# Editing a minibinder against leucine-rich repeat-containing protein 7

The target is leucine-rich repeat-containing protein 7 isoform X11, from Amniota.

Target sequence: MQCLEMTTKRKIIGRLVPCRCFRGEEEIISVLDYSHCSLQQVPKEVFNFERTLEELYLDANQIEELPKQLFNCQALRKLSIPDNDLSNLPTTIASLVNLKELDISKNGVQEFPENIKCCKCLTIIEASVNPISKLPDGFTQLLNLTQLYLNDAFLEFLPANFGRLAKLRILELRENHLKTLPNI

Starting binder: MKKYEDMTIEERIKALEELAEEKGARLVADNPDGDKVDFHLSVSDEEQTAEDLEEIIDAMVALANKKRSQ

Co-folded model of the target and the binder:
């Protein structure tokens, strides 16, 4: 599957004031930013832009779950939800086949679903500061991954086929539980 | 050259960091308390091949997944 590339972007203002979705007569709404909005849920207005939304920023809120309607936004290339209260990534994330960048840092996510492998366009994953204890084998099928941040998690092992990620340019695995044998 | 199995953890870390440097990448591996390892890998844009990067990452995985052979 080829990753969707947008070679021409319209400048989109998806928000005119903090914590409010812009609903004007813009040509295309492709970027929405709800960072620092004290949200407990993804705003329902987001779903009015399912066909055109490419970037969604939900940084620094109190969102506990991602609604399945979010995963109808199949043009989405960047999903940023750092510093929230997520406990899981739903398996419906597999429908985001054009997703290039995922930031779930500073949440309570315990694992990636096996079907993360369906997000073949992923190039950057920021997942630091989560209680992730293992990576599923499907993670090693993200062959376009160039940057992976997984600091301050609970990883005990790396998948045996991790070397398949041959496009990695930055890999950060500090402050996990990756154990080595003691010296004799 | 010492066999990998006979190396201390510090020797294995040094060998890994040297392998990465030989392939044009910078890898920092840190073993602050003797039983865990931290990694930071960054790759320059020079003559990196997929094969070179796979070799570095495979060696990193071997260090991090240190089960005794049976």
């Amino acid at each position: 599957m080829q990753c969707l590339e947008m070679t021409t972007k319209r400048k989109i203002i998806g928000r005119l004031v903090p914590c409010r979705c812009f609903r004007g007569e813009e040509e295309i709404i492709s970027v929405l930013d709800y960072s620092h909005c004290s949200l407990q849920q993804v705003p329902k207005e987001v779903f009015n832009f399912e066909r055109t939304l490419e970037e969604l920023y939900l940084d620094a809120n109190q969102i506990e779950e991602l609604p399945k309607q979010l995963f109808n936004c199949q043009a989405l290339r960047k999903l940023s939800i750092p510093d929230n209260d997520l406990s899981n990534l739903p398996t419906t994330i597999a429908s985001l086949v054009n997703l290039k960048e995922l930031d779930i840092s500073k949440n309570g996510v315990q694992e990636f679903p096996e079907n993360i492998k369906c997000c073949k366009c992923l190039t950057i994953i920021e997942a630091s500061v989560n209680p992730i204890s293992k990576l599923p084998d499907g993670f090693t099928q993200l062959l376009n991954l160039t940057q992976l941040y997984l600091n301050d998690a609970f990883l005990e092992f790396l998948p045996a086929n991790f070397g398949r990620l041959a496009k990695l340019r930055i890999l950060e695995l500090r402050e996990n539980h990756l154990k080595t044998l003691p010296n004799i | 050259m010492k066999k990998y199995e006979d190396m201390t953890i510090e020797e294995r870390i040094k060998a890994l960091e040297e392998l990465a440097e030989e392939k044009g990448a910078r890898l920092v591996a840190d073993n602050p308390d003797g039983d865990k390892v931290d990694f930071h890998l960054s790759v320059s844009d020079e003559e990196q091949t997929a094969e070179d990067l796979e070799e570095i990452i495979d060696a990193m995985v071997a260090l991090a997944n240190k089960k005794r052979s049976q």

All structures and binding effects here come from computed models of the complex, not from measurement.

## I57L

Problem: Label the binder's I57L mutant as a predicted gain, loss or neutral for binding, relative to its parent, the best design so far.

Solution: Gain. In the binder's second helix, I57 rests against target F162 and G163. Leucine keeps only the G163 contact, and binder H40 loses a hydrogen bond to target E172. These losses do not explain the gain, though leucine generally suits a helix better than isoleucine. This mutant becomes the parent.

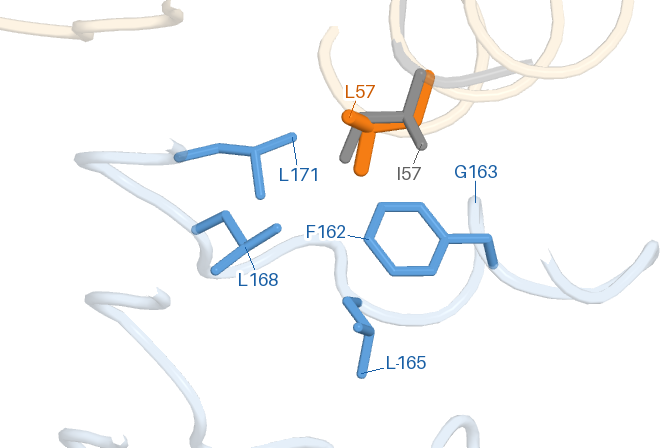
I57L near target F162 and G163, with the old side chain gray, the new one orange and target residues blue. Here and below, any dashes link polar atoms that lie close in one sampled model; the text counts only contacts that most of the models share.

## F39Y/L57Y

Problem: Does F39Y/L57Y hurt predicted binding?

Solution: Yes, severely, and the model cannot place the mutant reliably. In the parent, F39 on the second strand makes a backbone hydrogen bond with target L173 and lies against L173 and L178, while L57 meets target G163. A hydroxyl among leucines could be costly, as could a bulky ring at 57, but the two effects cannot be separated. The parent stays.

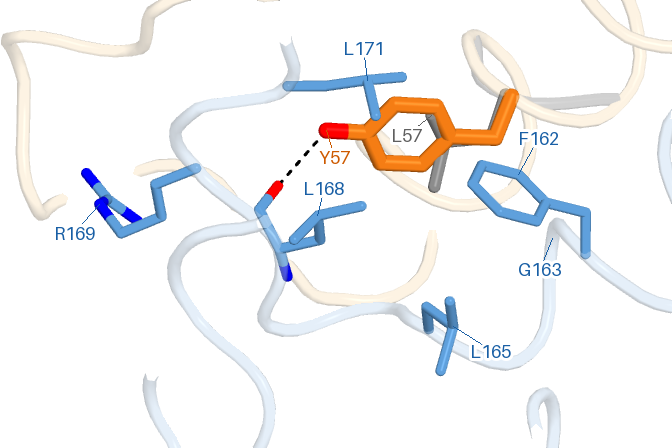
L57Y beside target F162, G163 and L165.

## H40W/L53W/E54M

Problem: Is the modelled interaction likely to be reinforced by H40W/L53W/E54M?

Solution: No, it is likely badly undermined, with no dependable binding mode. The parent's strand residue H40 contacts target E172. From the second helix, L53 covers target A166, K167 and L168, and E54 meets G163. The tryptophans may be too large for these sites, although no single edit can be blamed. None is kept.

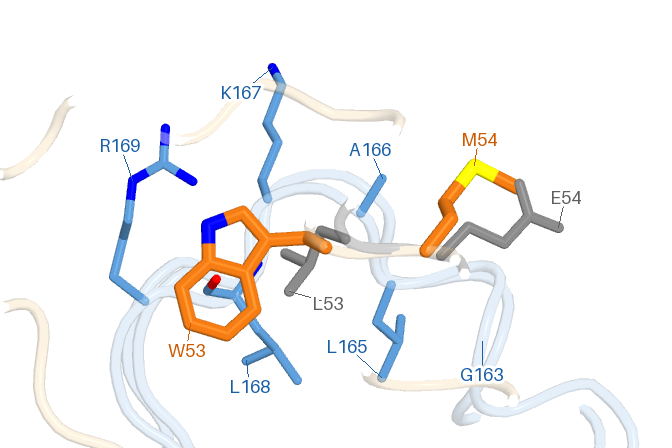
L53W/E54M near target G163, A166, K167 and L168.

## L53Y/M60L/L63A

Problem: Is L53Y/M60L/L63A a gain, a loss or neutral for predicted binding?

Solution: A large loss, leaving the binder's position uncertain. All three sites lie on the second helix, where L53 contacts target A166 through L168, M60 reaches F162 and L171, and L63 meets T180. Enlarging the first side chain, branching the second and trimming the third may together spoil the helix's fit. The parent is unchanged.

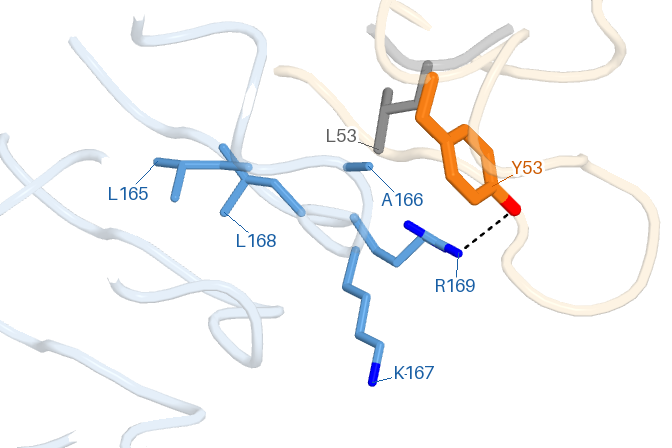
L53Y alongside target A166, K167 and L168.

## F39L/Q48K

Problem: Is F39L/Q48K expected to hurt binding?

Solution: Yes, greatly, and no trustworthy complex emerges. Leucine offers less surface than the F39 ring that lies against target L173 and L178. Q48, in a binder loop, only grazes target R169, but lysine would put like charges close together. Both replacements of F39 accompany large losses, which suggests that phenylalanine matters, though neither is tested alone. The edits are dropped.

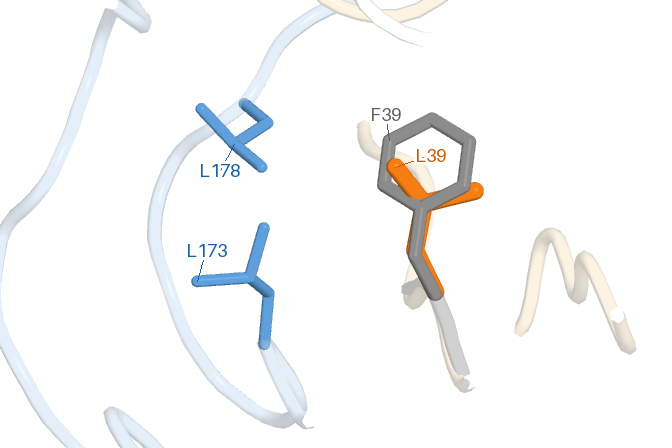
F39L with target L173 and L178.

## K36E/A50M

Problem: Is K36E/A50M predicted to reinforce the interaction?

Solution: No, it likely undermines it heavily, and the docking becomes unreliable. Binder loop residue K36 forms a salt bridge with target E175 and contacts K179. Glutamate would turn that attraction to E175 into repulsion, a plausible cause. A50 on the second helix only brushes target A166, and methionine's effect there is unknown. The parent stays.

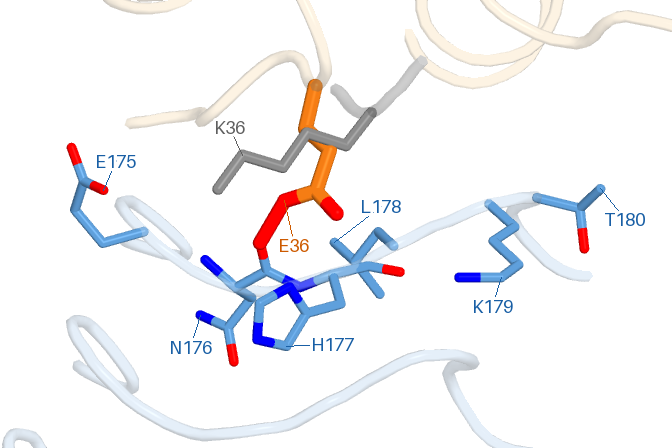
K36E near target E175, H177 and K179.

## D35E/D58N/K66G

Problem: Label D35E/D58N/K66G as a computed gain, loss or neutral for binding.

Solution: Gain. In a binder loop, E35 preserves the backbone hydrogen bond that D35 makes with target T180. On the second helix, N58 skims target G163 as aspartate does, and now A160 too. G66, in the closing loop, is as marginal as lysine against target K179, T180 and L181. Binder K36 also picks up target H177.

A longer acid and one less lysine might suit the neighbourhood of positively charged K179, but these modest contact changes single out no cause. All three edits enter the parent.

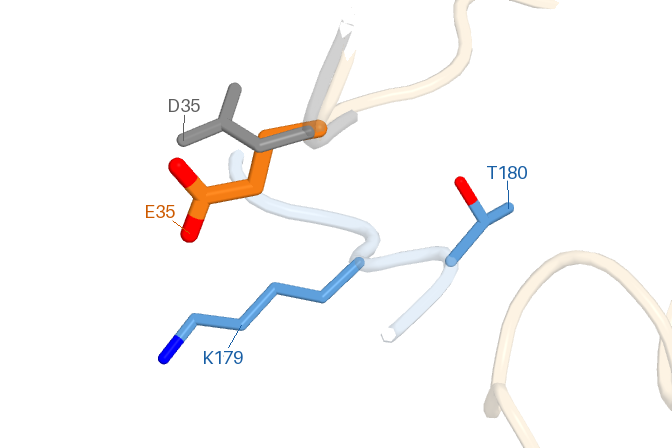
D35E next to target K179 and T180.

## M60I

Problem: Does M60I hurt binding in the model?

Solution: No, predicted binding is essentially unchanged. M60 reaches from the second helix to target F162 and L171, whereas the shorter isoleucine only lightly meets L158 and L171. Binder V37 also loses target T180. In exchange, binder H40 regains its hydrogen bond to target E172 and binder L57 reaches target L165, so the changes may cancel. The parent keeps methionine.

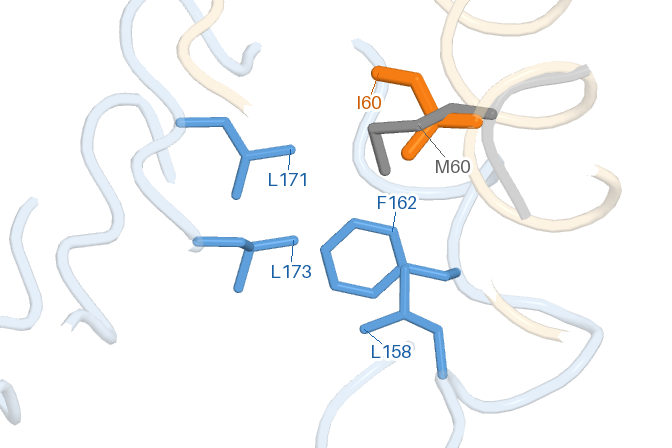
M60I among target L158, F162, L171 and L173.

## E54D

Problem: Is the computed interaction likely to be reinforced by E54D?

Solution: No, likely undermined. E54 on the second helix sits against target G163, while aspartate makes only glancing contact with G163, R164 and A166. Binder L57 gains target L165, evidently without making up the difference. Since the charge is the same, the loss probably reflects aspartate's shorter reach or its poorer fit in a helix. Glutamate stays.

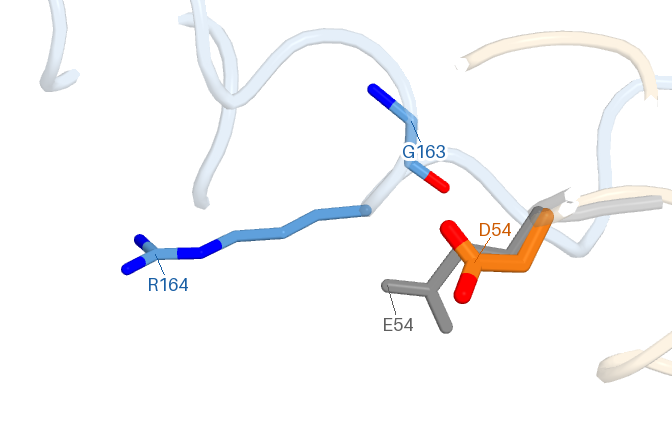
E54D facing target G163 and R164.

## D38I/A50P/N58D

Problem: Gain, loss or neutral: what is predicted for D38I/A50P/N58D?

Solution: A large loss, with no reliable placement on the target. Strand residue D38 contacts target R174 and hydrogen-bonds to the backbone of E175, despite lying near that residue's like charge. Isoleucine's side chain cannot make this bond. A50 and N58 touch the target only lightly, but proline could distort their helix. N58D merely restores the starting residue, so the other two edits are likelier causes. None is carried forward.

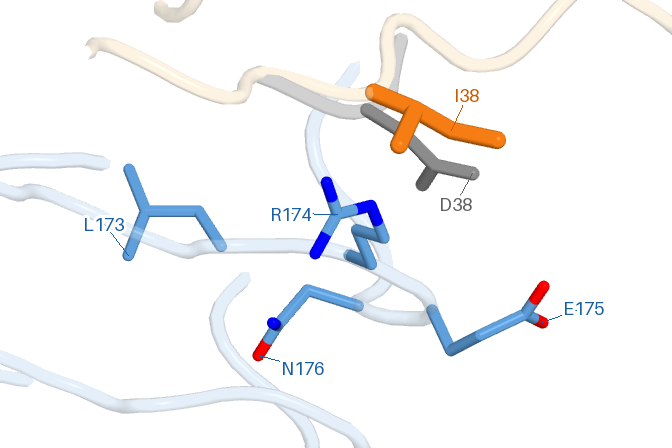
D38I near target R174 and E175.

## A50E

Problem: Does A50E hurt the binder's predicted binding?

Solution: No, it helps. Alanine hardly reaches target A166 from the second helix, whereas glutamate settles against both A166 and K167. The extra length probably supplies useful contact, and a negative charge should suit the nearby lysine, although no salt bridge is seen. This mutant becomes the parent.

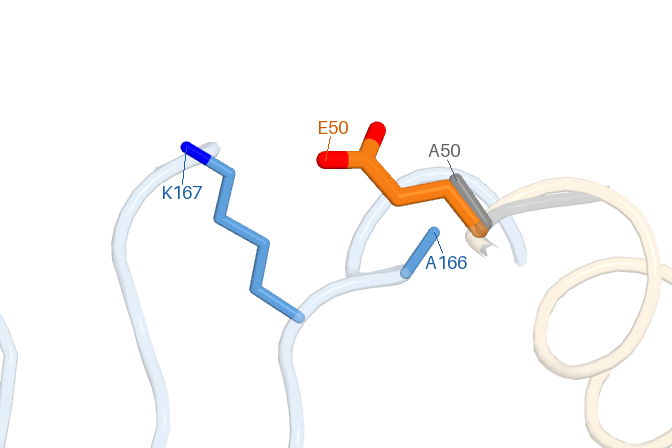
A50E beside target A166 and K167.

## I9N/S44T

Problem: Is I9N/S44T expected to reinforce the interaction?

Solution: Yes, likely reinforced. I9, in the first helix, simply rests on target T180. Asparagine keeps that contact, adds N183, and hydrogen-bonds to T180 and the backbone of L181, while its own backbone bonds to N183. Binder E35 gains a salt bridge with target K179 and binder K36 lies closer against target E175, though binder L41 loses its packing with target L171.

Loop position 44 has no steady target contact as serine or threonine. The new polar network is therefore the likelier explanation, but I9N is not tested alone. Both edits join the parent.

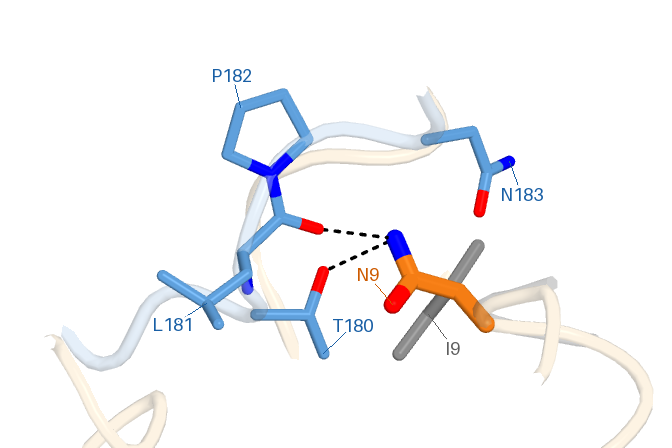
I9N with target T180, L181 and N183.

## T8V/N9L/N58L

Problem: Label T8V/N9L/N58L as a gain, loss or neutral for modelled binding.

Solution: Loss. L9 still contacts target T180 but gives up asparagine's hydrogen bonds and its contact with N183. In the preceding loop, V8 loses threonine's faint touch on target N183, and helix position 58 trades a light contact with target G163 for one with A160. Binder E35 loses its salt bridge to target K179, and binder K36 shifts toward target H177 from E175. The result fits a preference for a polar residue at 9, without isolating it. The parent stays.

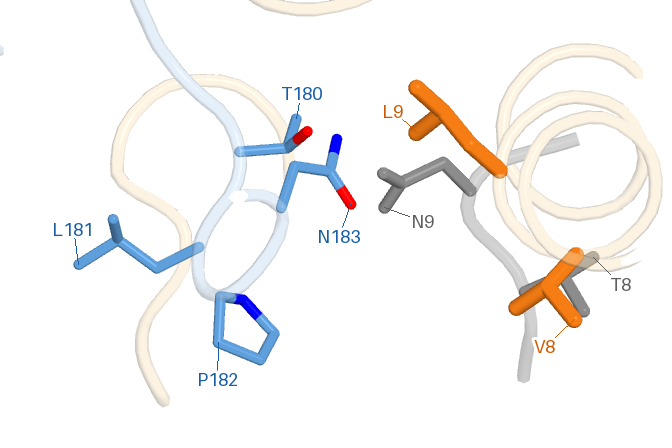
T8V/N9L near target T180, L181 and N183.

## D38E/H40F

Problem: Is D38E/H40F predicted to hurt binding?

Solution: Yes, it hurts. On the second strand, E38 keeps aspartate's contacts with target R174 and E175, including the nearby like charge. F40 lies against target E172 and R174 as histidine does, but lacks the hydrogen bond H40 makes to R174 in this parent. Binder L41 regains packing with target L171, while binder K36 loses some against target E175. A nonpolar ring may suit these charged neighbours poorly, though D38E could contribute. Neither edit is kept.

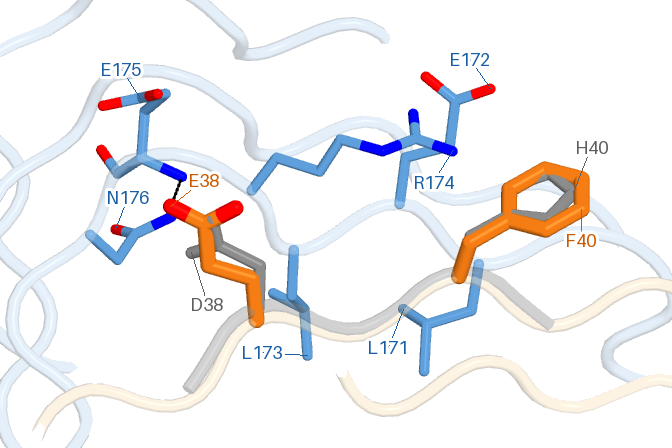
D38E/H40F across from target E172, R174 and E175.

## L53E/E54D

Problem: Is the modelled interaction likely to be reinforced by L53E/E54D?

Solution: No, it is likely severely undermined, and no credible binding mode remains. L53E puts a charge where leucine covers target A166, K167 and L168, and E54D shortens the helix's contact with target G163. E54D alone gives a milder predicted loss in an earlier parent, which suggests that losing leucine adds to the damage. The parent stays.

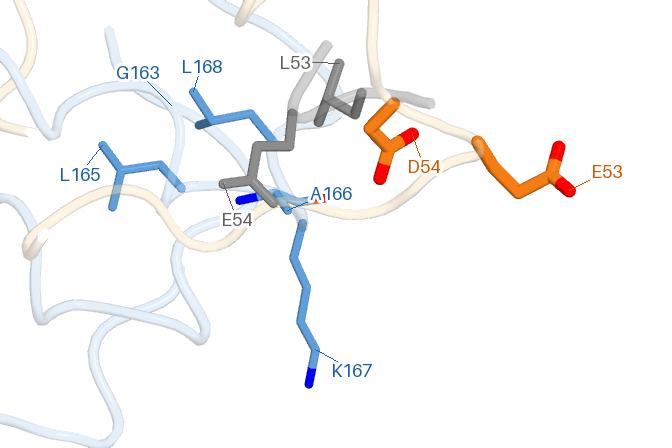
L53E/E54D laid onto the earlier design's pose, near target G163, A166, K167 and L168.

## The best design and what the target wants

The best design carries I9N/D35E/S44T/A50E/I57L/D58N/K66G. Its predicted binding is far better than the starting binder's, and its interface is modelled with confidence.

Final binder: MKKYEDMTNEERIKALEELAEEKGARLVADNPDGEKVDFHLSVTDEEQTEEDLEEILNAMVALANGKRSQ

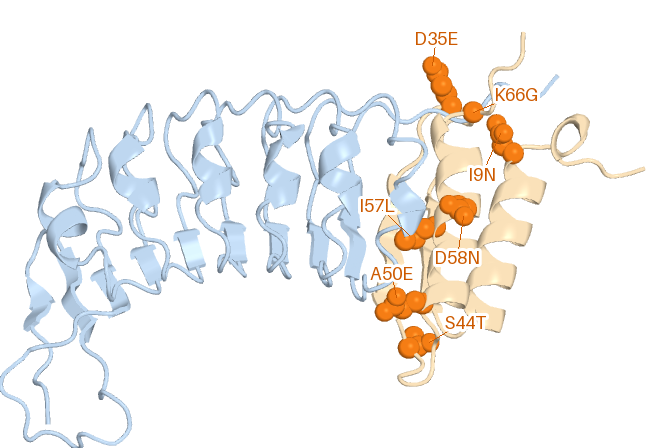
The final complex, with the target pale blue, the binder pale orange and side chains that differ from the start as orange spheres.

The predictions favor a binder that runs a strand along the target's, with binder V37, F39, L41 and V43 making backbone hydrogen bonds to target L178, L173, L171 and R169. Beside it, the second helix lays L53, L57, M60, V61 and A64 over the largely nonpolar surface from target L158 to L178. Phenylalanine appears to suit binder position 39 and leucine 53 and 57, while 60 accepts methionine or isoleucine.

Around this core, the models favor polar side chains on the binder: asparagine at 9 for target T180 through N183, glutamate at 35 for K179, lysine at 36 for E175, and aspartate at 38 and histidine at 40 near R174. Glutamates at 50 and 54 have the length to reach target K167 and G163.

The predictions argue against shortening binder E54. With less certainty, because the edits come in groups, they also discourage replacing F39, reversing the charge at 36, putting aromatic bulk at 53 or 57, charge at 53 or proline at 50, and making 9, 38 or 40 nonpolar.